# Fitting an antibody to the protease Prp

How does an antibody cover a surface where acidic, basic and oily side chains sit close together? Shielding hydrophobic groups from water is favorable, but burying a charge is costly unless it finds a partner. This site on the ribosomal processing cysteine protease Prp, from Clostridia, poses that problem across a helix, strands and loops. Every structure and binding outcome here is computed, not measured.

Target sequence: MIWVTVVRTKDNQIRSFQVSGHAEYAESGQDIVCSAVSALTITTINALSMYTSQVFETDADEESGCITVNFTEPLNHDGELLVNSMILGLRTIENEYNDEYIHVDFREV

Starting antibody Fv: VH: QVQLVQSGAEVKKPGASVKVSCKAFGYIFTDYYIHWVRQAPGQGLEWVGWIDPFIGSTKYAQKFQGRVTMTRDTSISTAYMELSRLRSDDTAVYYCARRFISYHTLALDVWGQGTMVTVSS VL: DIQMTQSPSSVSASVGDRVTIACRASQDISNSLNWYQQRPGKAPQLLIYAADNLESGVPSRFSGSGSGTDFTLTINSLQPEDFATYYCQQSYTTPWTFGGGTKLEIK

The predicted pose of the binder on its target:
């Protein structure tokens, strides 16, 4: 099971997101979803770094397979577009596989 | 605060359809799946299915496949369940409930007040 | 589908008693087991999730335990408001399934 947590303020400012649990499963369907989620997540992080002025920090823990992104400054327009595009993709994957391989969770701070 | 408010009781004849609404308050409607659960008089709880209001995708229990349709209108934060070709054994209270995720577990943390649907022959 | 077997189907008890309700899954569901309380004429309310985690606002006299196939809800020192029907429910896989319920009545 892949778990995605998106942390937001009351006014819908995204403060962080986390993706975990990707590498533990060997089932064929889970491998495909894990690859899709990883590609989407990594591409979004790279695009934030390469194509925007958005300030953020990343932490990747190879043992837990957990990637955390913290936005140390508020999302600018380009950052918000890229992160919302990633969330759209992750929610689409969640629905395509009938909620069987990935869950996307929203938390408020 | 966070709540789900359902439409009022309905009386239907066999063969008719019913559409129950579930309006969400106090949270971002598209963030959480809505599940539908029914309870026949004096009976236990039976899962009908879910809708993800974000994309509008659905999953139905096999028993209801082909007779149930779940939809939503995100502009008014409202989910709907329509059950067609009603039979007397569809008489039940129909609940909507919000899916919550905590400790890598799925649960139904907020329930609507229920909608009584009576199918009389 | 995963069958949820709940026992007993009813219990008569007095205020201050301890009550234990059992729930068995037809296959291993890990800790994906929730408990709901339903008072007469009311919607169910989440009581315990992930086998042993109390929902916010739930009194500490309620506790859950178990994993795999065998689960238990315990109510210590019953209060008048605890007389209700209790349902276990698995969220491990769809279709989500409920136990048959346990009606807790005043003796």
């Amino acid at each position: 099971m892949i778990w995605v947590t998106v942390v937001r303020t009351k006014d819908n400012q995204i403060r962080s997101f986390q993706v975990s649990g990707h590498a533990e499963y060997a089932e064929s369907g889970q491998d495909i979803v894990c690859s899709a989620v990883s590609a989407l997540t990594i591409t979004t992080i790279n695009a934030l770094s390469m194509y925007t002025s958005q300030v953020f920090e990343t932490d990747a823990d190879e043992e837990s397979g957990c990637i955390t992104v913290n936005f140390t400054e508020p999302l600018n327009h380009d950052g918000e577009l890229l992160v919302n595009s990633m969330i759209l993709g992750l929610r689409t994957i969640e629905n395509e596989y009938n909620d069987e391989y990935i869950h996307v969770d929203f938390r408020e701070v | 605060q966070v709540q789900l408010v359902q439409s009022g009781a309905e009386v239907k004849k066999p063969g008719a359809s019913v559409k129950v609404s579930c309006k969400a308050f106090g949270y971002i409607f598209t963030d959480y799946y809505i599940h539908w659960v029914r309870q026949a008089p004096g009976q236990g709880l039976e899962w009908v299915g879910w809708i993800d209001p974000f994309i509008g995708s659905t999953k139905y229990a096999q028993k209801f496949q082909g007779r149930v349709t779940m939809t939503r209108d995100t502009s008014i934060s409202t989910a709907y369940m329509e059950l067609s070709r009603l039979r007397s054994d569809d008489t039940a209270v129909y609940y909507c409930a919000r899916r919550f995720i905590s400790y890598h577990t799925l649960a139904l943390d907020v329930w609507g007040q229920g909608t009584m649907v009576t199918v009389s022959s | 589908d995963i069958q949820m077997t709940q026992s007993p189907s009813s219990v008569s008890a007095s205020v201050g008693d301890r009550v234990t309700i059992a729930c068995r899954a037809s296959q291993d569901i890990s800790n994906s087991l929730n408990w709901y309380q339903q008072r007469p004429g009311k919607a169910p309310q989440l009581l315990i999730y992930a086998a042993d985690n109390l929902e916010s606002g739930v009194p500490s006299r309620f506790s859950g335990s178990g994993s795999g196939t065998d689960f238990t809800l315990t109510i210590n020192s019953l209060q008048p408001e605890d007389f209700a029907t209790y349902y276990c429910q698995q969220s491990y896989t769809t279709p989500w399934t409920f136990g048959g319920g346990t009606k807790l009545e005043i003796k």

HC and LC denote the binder's heavy and light chains, and numbering is sequential along each. All changes are in HC, and residues without a chain label belong to Prp. Each design is built from and compared with the incumbent, the best design so far.

## The helix and the strand face

HC I55 rests against T92 and N95 on the helix, and HC H104 against W3 on a strand. Is HC I55H+H104W likely to make the binder stickier? No, it is predicted to be far less sticky. No reliable pose emerges, so the added polarity and added bulk cannot be judged separately.

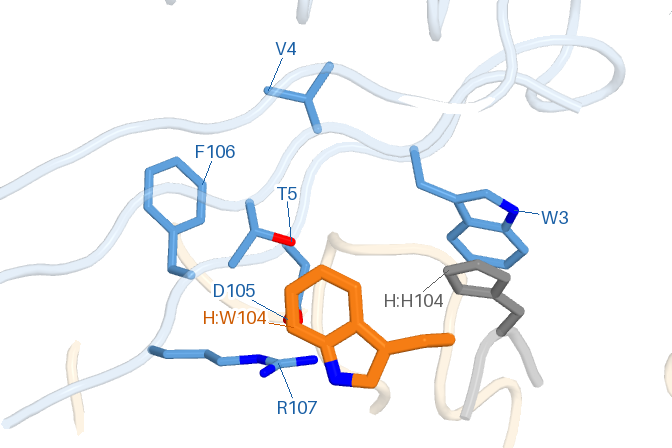
HC H104W overlaid on the incumbent's pose near W3, T5 and D105, with the old side chain gray, the new one orange and target residues blue. In every panel, a dashed line is a polar contact in that particular model; the text counts only contacts that most of the models share.

HC L106, in CDR-H3, lies against H103. Would HC L106N make binding worse or better? Worse, by prediction. The pose is uncertain, but a polar amide probably replaces leucine's hydrophobic contact poorly.

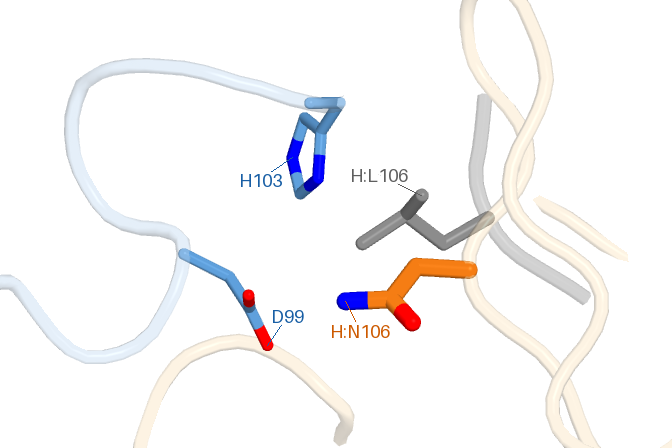
HC L106N beside D99 and H103.

In CDR-H2, HC F54 covers L88 and R91, while HC S57 hydrogen-bonds to N95. What does HC F54T+S57H do to affinity? It sharply lowers predicted affinity. Without a dependable pose, losing the phenyl ring and crowding N95 both remain plausible causes.

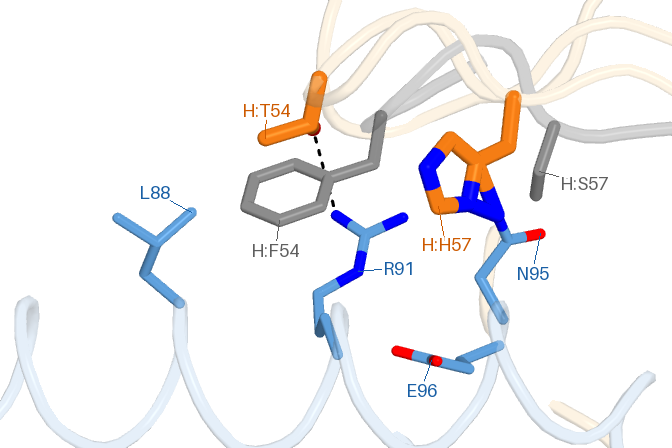
HC F54T+S57H near L88, R91 and N95.

HC D52 forms a salt bridge with R91 but sits near the like-charged E94. Both it and HC S57 hydrogen-bond to N95. Is HC D52N+S57G better than the incumbent, worse or the same? Far better in predicted binding, and it becomes the incumbent. HC N52 only grazes the helix, HC G57 bonds to N95 through its backbone, and HC Y33 gains a hydrogen bond to D99. Relief of repulsion may outweigh the lost salt bridge, though glycine may also contribute.

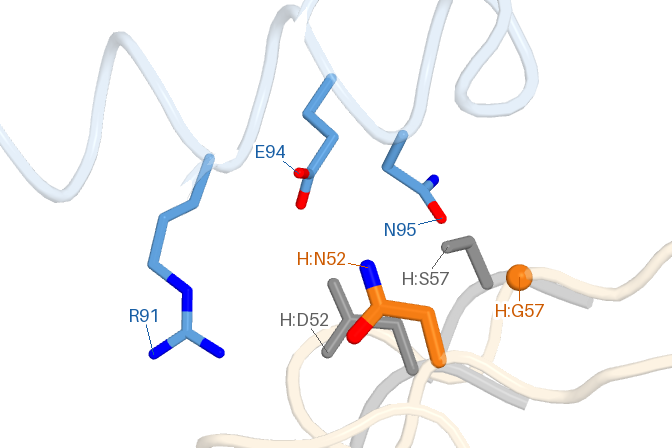
HC D52N+S57G beside R91, E94 and N95.

## The charged side chains

HC I28 brushes R8 and N12, while HC R99 pairs with D99 in a target loop. Is there any binding benefit from HC I28N+R99Y? None, it is a large predicted liability. No trustworthy pose results, although the lost positive charge is a reasonable suspect.

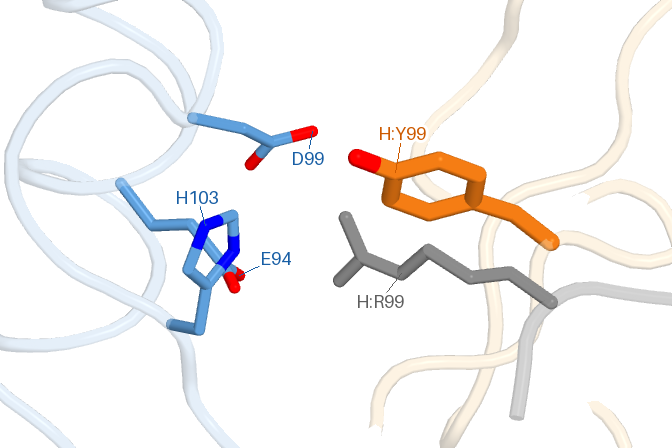
HC R99Y near E94, D99 and H103.

HC D31 pairs with R8 and touches F106, while HC L106 meets W3 and H103. Is HC D31T+L106Y likely to tighten binding? No, binding is expected to be much weaker. The pose is unresolved, and either removing the charge or adding a bulky ring could be responsible.

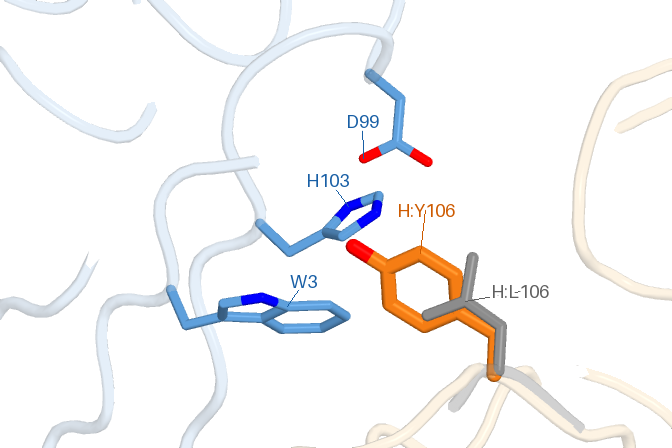
HC L106Y overlaid on the incumbent's pose near W3, D99 and H103.

## The helix and its adjoining loop

HC N52 lightly touches R91, E94 and N95, and HC I55 leans on T92 and N95. Would HC N52D+I55L weaken or strengthen binding? It is predicted to weaken it greatly. Aspartate regains its bonds to R91 and N95, and leucine reaches R91 as well as T92 and N95. However, the pose shifts, breaking the hydrogen bonds from HC T30 to R91 and HC Y33 to E94, and parting HC D31 from F106. One salt bridge seems poor compensation.

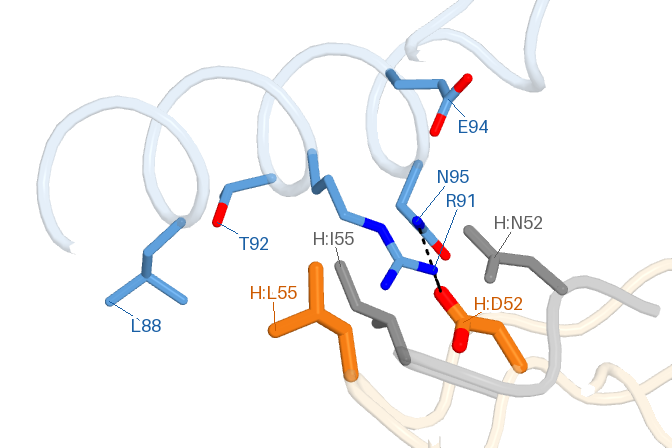
HC N52D+I55L among R91, T92, E94 and N95.

HC K59 pairs with E100, and HC I101 nestles against W3, H103 and D105. How does HC K59R+I101Y affect affinity? Computed affinity falls steeply, with no convincing pose. Arginine keeps the charge, so shape or size at either position may be the trouble.

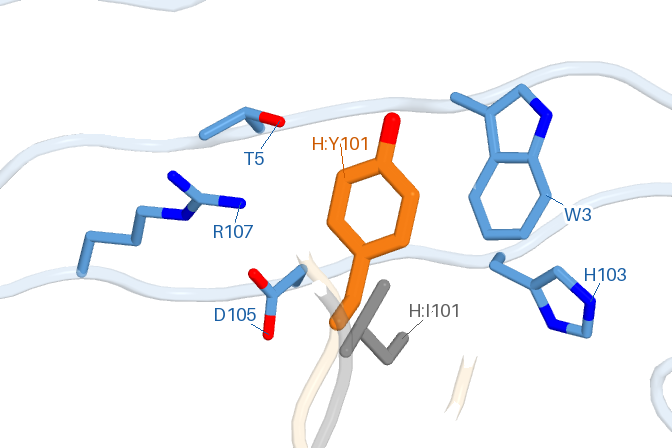
HC I101Y near W3, H103 and D105.

HC F54 lies across L88 and R91. Does HC F54L bind better than the incumbent, worse or the same? Far worse, by prediction. Its contacts cannot be placed reliably, but this lone change suggests that hydrophobicity is not enough and that the broad, flat ring matters.

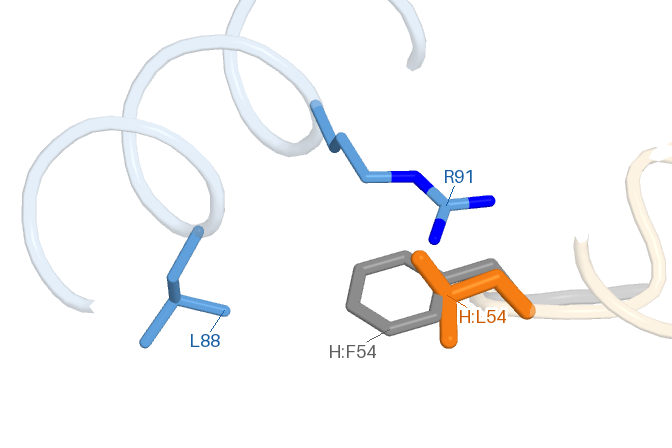
HC F54L overlaid on the incumbent's pose beside L88 and R91.

HC Y33 touches and hydrogen-bonds to E94 and D99, while HC N52 skims the helix. Is anything gained from HC Y33H+N52F? No, the predicted loss is large. The pose is unsettled, but histidine may lack tyrosine's reach, or phenylalanine may crowd the helix.

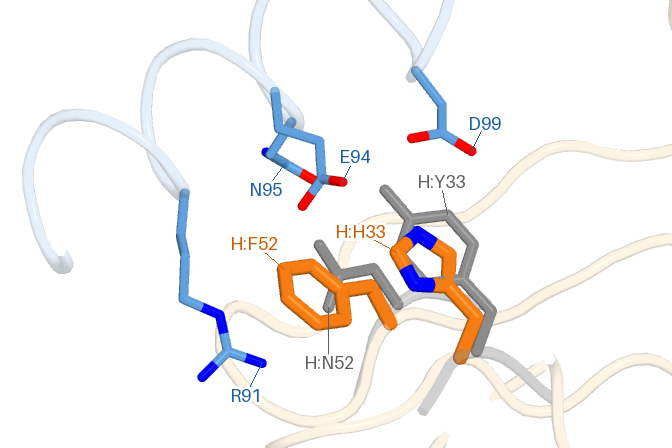
HC Y33H+N52F near R91, E94, N95 and D99.

HC I55 contacts T92 and N95, and HC I101 contacts W3, H103 and D105. Is HC I55L+I101N likely to be stickier? No, predicted binding is about unchanged, and the incumbent stays. Leucine keeps the helix contacts. Asparagine loses H103 but still meets W3 and hydrogen-bonds to D105, perhaps an even trade.

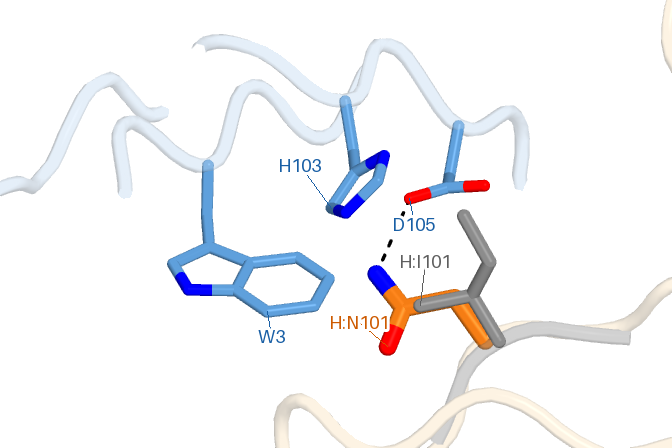
HC I101N beside W3, H103 and D105.

HC Y32 just reaches F106, and HC W50 rests on N98 and D99. Would HC Y32M+W50S make binding worse or better? Neither, by prediction, so it is not kept. Methionine remains marginal, serine makes no lasting contact, and HC Y33 loses its hydrogen bonds. HC K59 now touches N98 and bonds to its backbone, which may compensate.

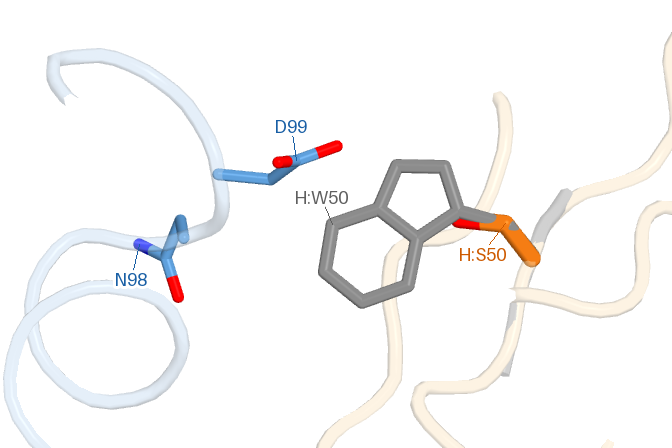
HC W50S near N98 and D99.

HC I55 sits on T92 and N95, whereas HC A107 has no stable contact with Prp. What does HC I55L+A107S do to affinity? It raises predicted affinity, and both changes carry forward. Leucine touches the same residues, serine stays off the target, and HC Y33 loses its hydrogen bond to E94. These contacts do not explain the gain.

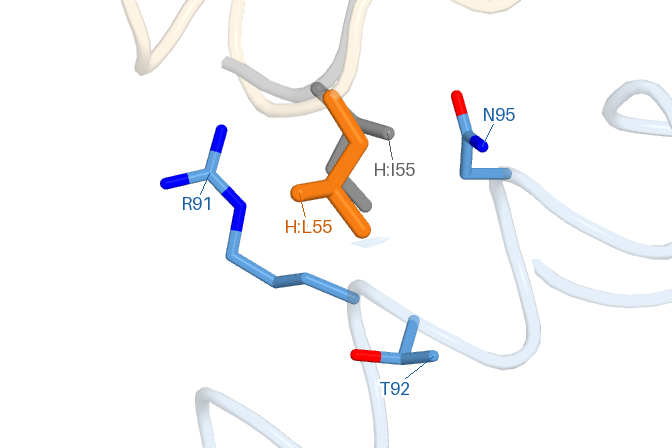
HC I55L beside R91, T92 and N95.

HC Y33 now lies against E94 and D99 and bonds to the latter, while the HC G57 backbone bonds to N95. Is HC Y33H+G57A better, worse or the same? Far worse in modelled binding. Those hydrogen bonds survive and alanine adds contact with N95, but histidine no longer meets E94. Lost ring coverage or lost glycine flexibility could account for the drop.

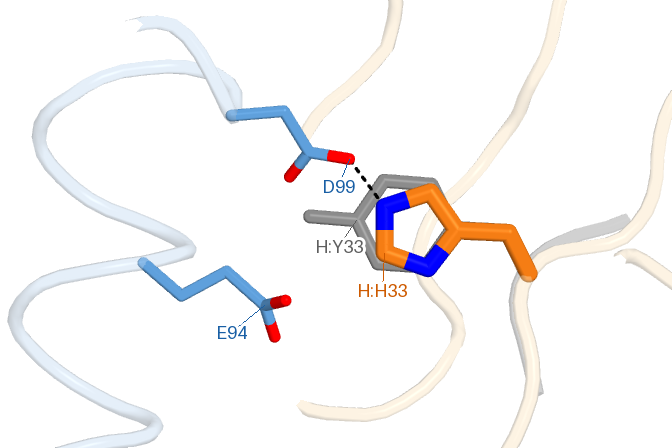
HC Y33H beside E94 and D99.

## The strand face and neighboring acids

In the incumbent, HC Y32 hydrogen-bonds to the backbone of F106. Any binding benefit from HC Y32K? Yes, a predicted benefit, and this design becomes the incumbent. Lysine keeps that bond and adds a salt bridge to D105, although HC D31 loses one to R91. A flexible cation seems well suited to reaching both backbone and acid.

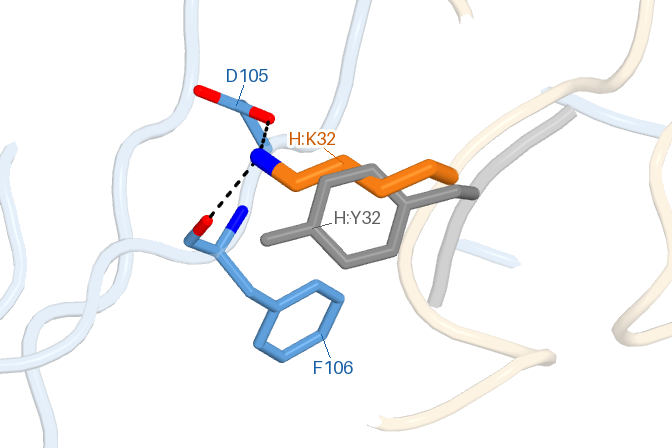
HC Y32K beside D105 and F106.

HC T30 bonds to R91 through its backbone, and HC I101 sits against W3, H103 and D105. Is HC T30W+I101K likely to grip more tightly? No, the predicted grip is far weaker. Tryptophan preserves the backbone bond, while lysine trades H103 for a hydrogen bond to T5. HC D31 regains its salt bridge to R91, but HC R99 loses its own to E94. The added bulk or charge may disturb the pairing network.

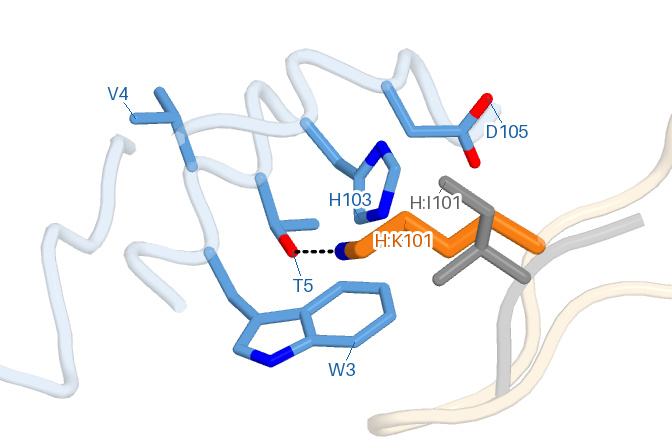
HC I101K near W3, T5, H103 and D105.

HC R99 forms salt bridges with E94 and D99. Would HC R99Y alone make binding worse or better? Much worse, by prediction. Tyrosine only brushes E94 and V104, and a new hydrogen bond from HC N52 to E94 apparently cannot replace a cation between the acids.

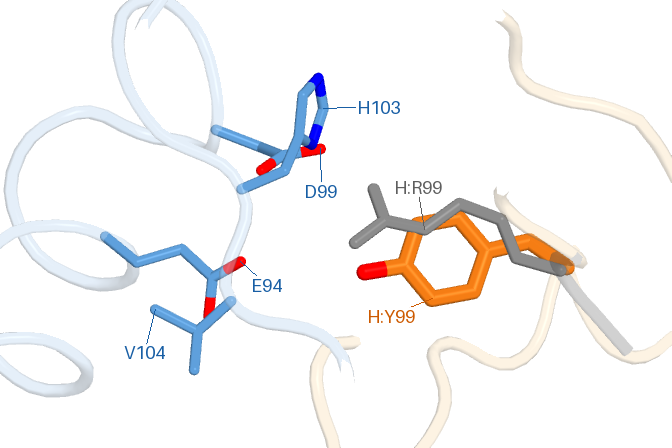
HC R99Y among E94, D99, H103 and V104.

## The whole interface

The best design carries HC Y32K+D52N+I55L+S57G+A107S, with LC unchanged. It is predicted to bind far better than the start, and its interface is modelled with confidence.

Final sequence: VH: QVQLVQSGAEVKKPGASVKVSCKAFGYIFTDKYIHWVRQAPGQGLEWVGWINPFLGGTKYAQKFQGRVTMTRDTSISTAYMELSRLRSDDTAVYYCARRFISYHTLSLDVWGQGTMVTVSS VL: DIQMTQSPSSVSASVGDRVTIACRASQDISNSLNWYQQRPGKAPQLLIYAADNLESGVPSRFSGSGSGTDFTLTINSLQPEDFATYYCQQSYTTPWTFGGGTKLEIK

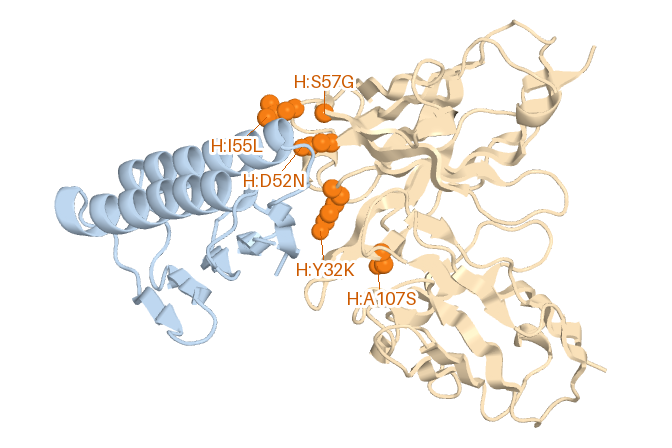
The final complex, with Prp pale blue, the binder pale orange and side chains that differ from the start as orange spheres.

The predictions favor cations placed against Prp's acids: HC R99 at E94 and D99, and HC K32 at D105. They also favor an aromatic ring at HC 54, over L88 and R91, and leucine at HC 106, against W3 and H103. Single changes support each of these. HC D31 with R8 and HC K59 with E100 complete the modelled charge pairs.

Evidence from combined changes is less certain. It points to a small neutral residue at HC 52, glycine at HC 57, an aliphatic side chain at HC 55 and tyrosine at HC 33. HC 101 appears to accept isoleucine or asparagine, and HC W50 appears replaceable.

The predictions argue against an acid at HC 52, shrinking the rings at HC 33 or 54, large side chains at HC 101, and removing the positive charge at HC 99.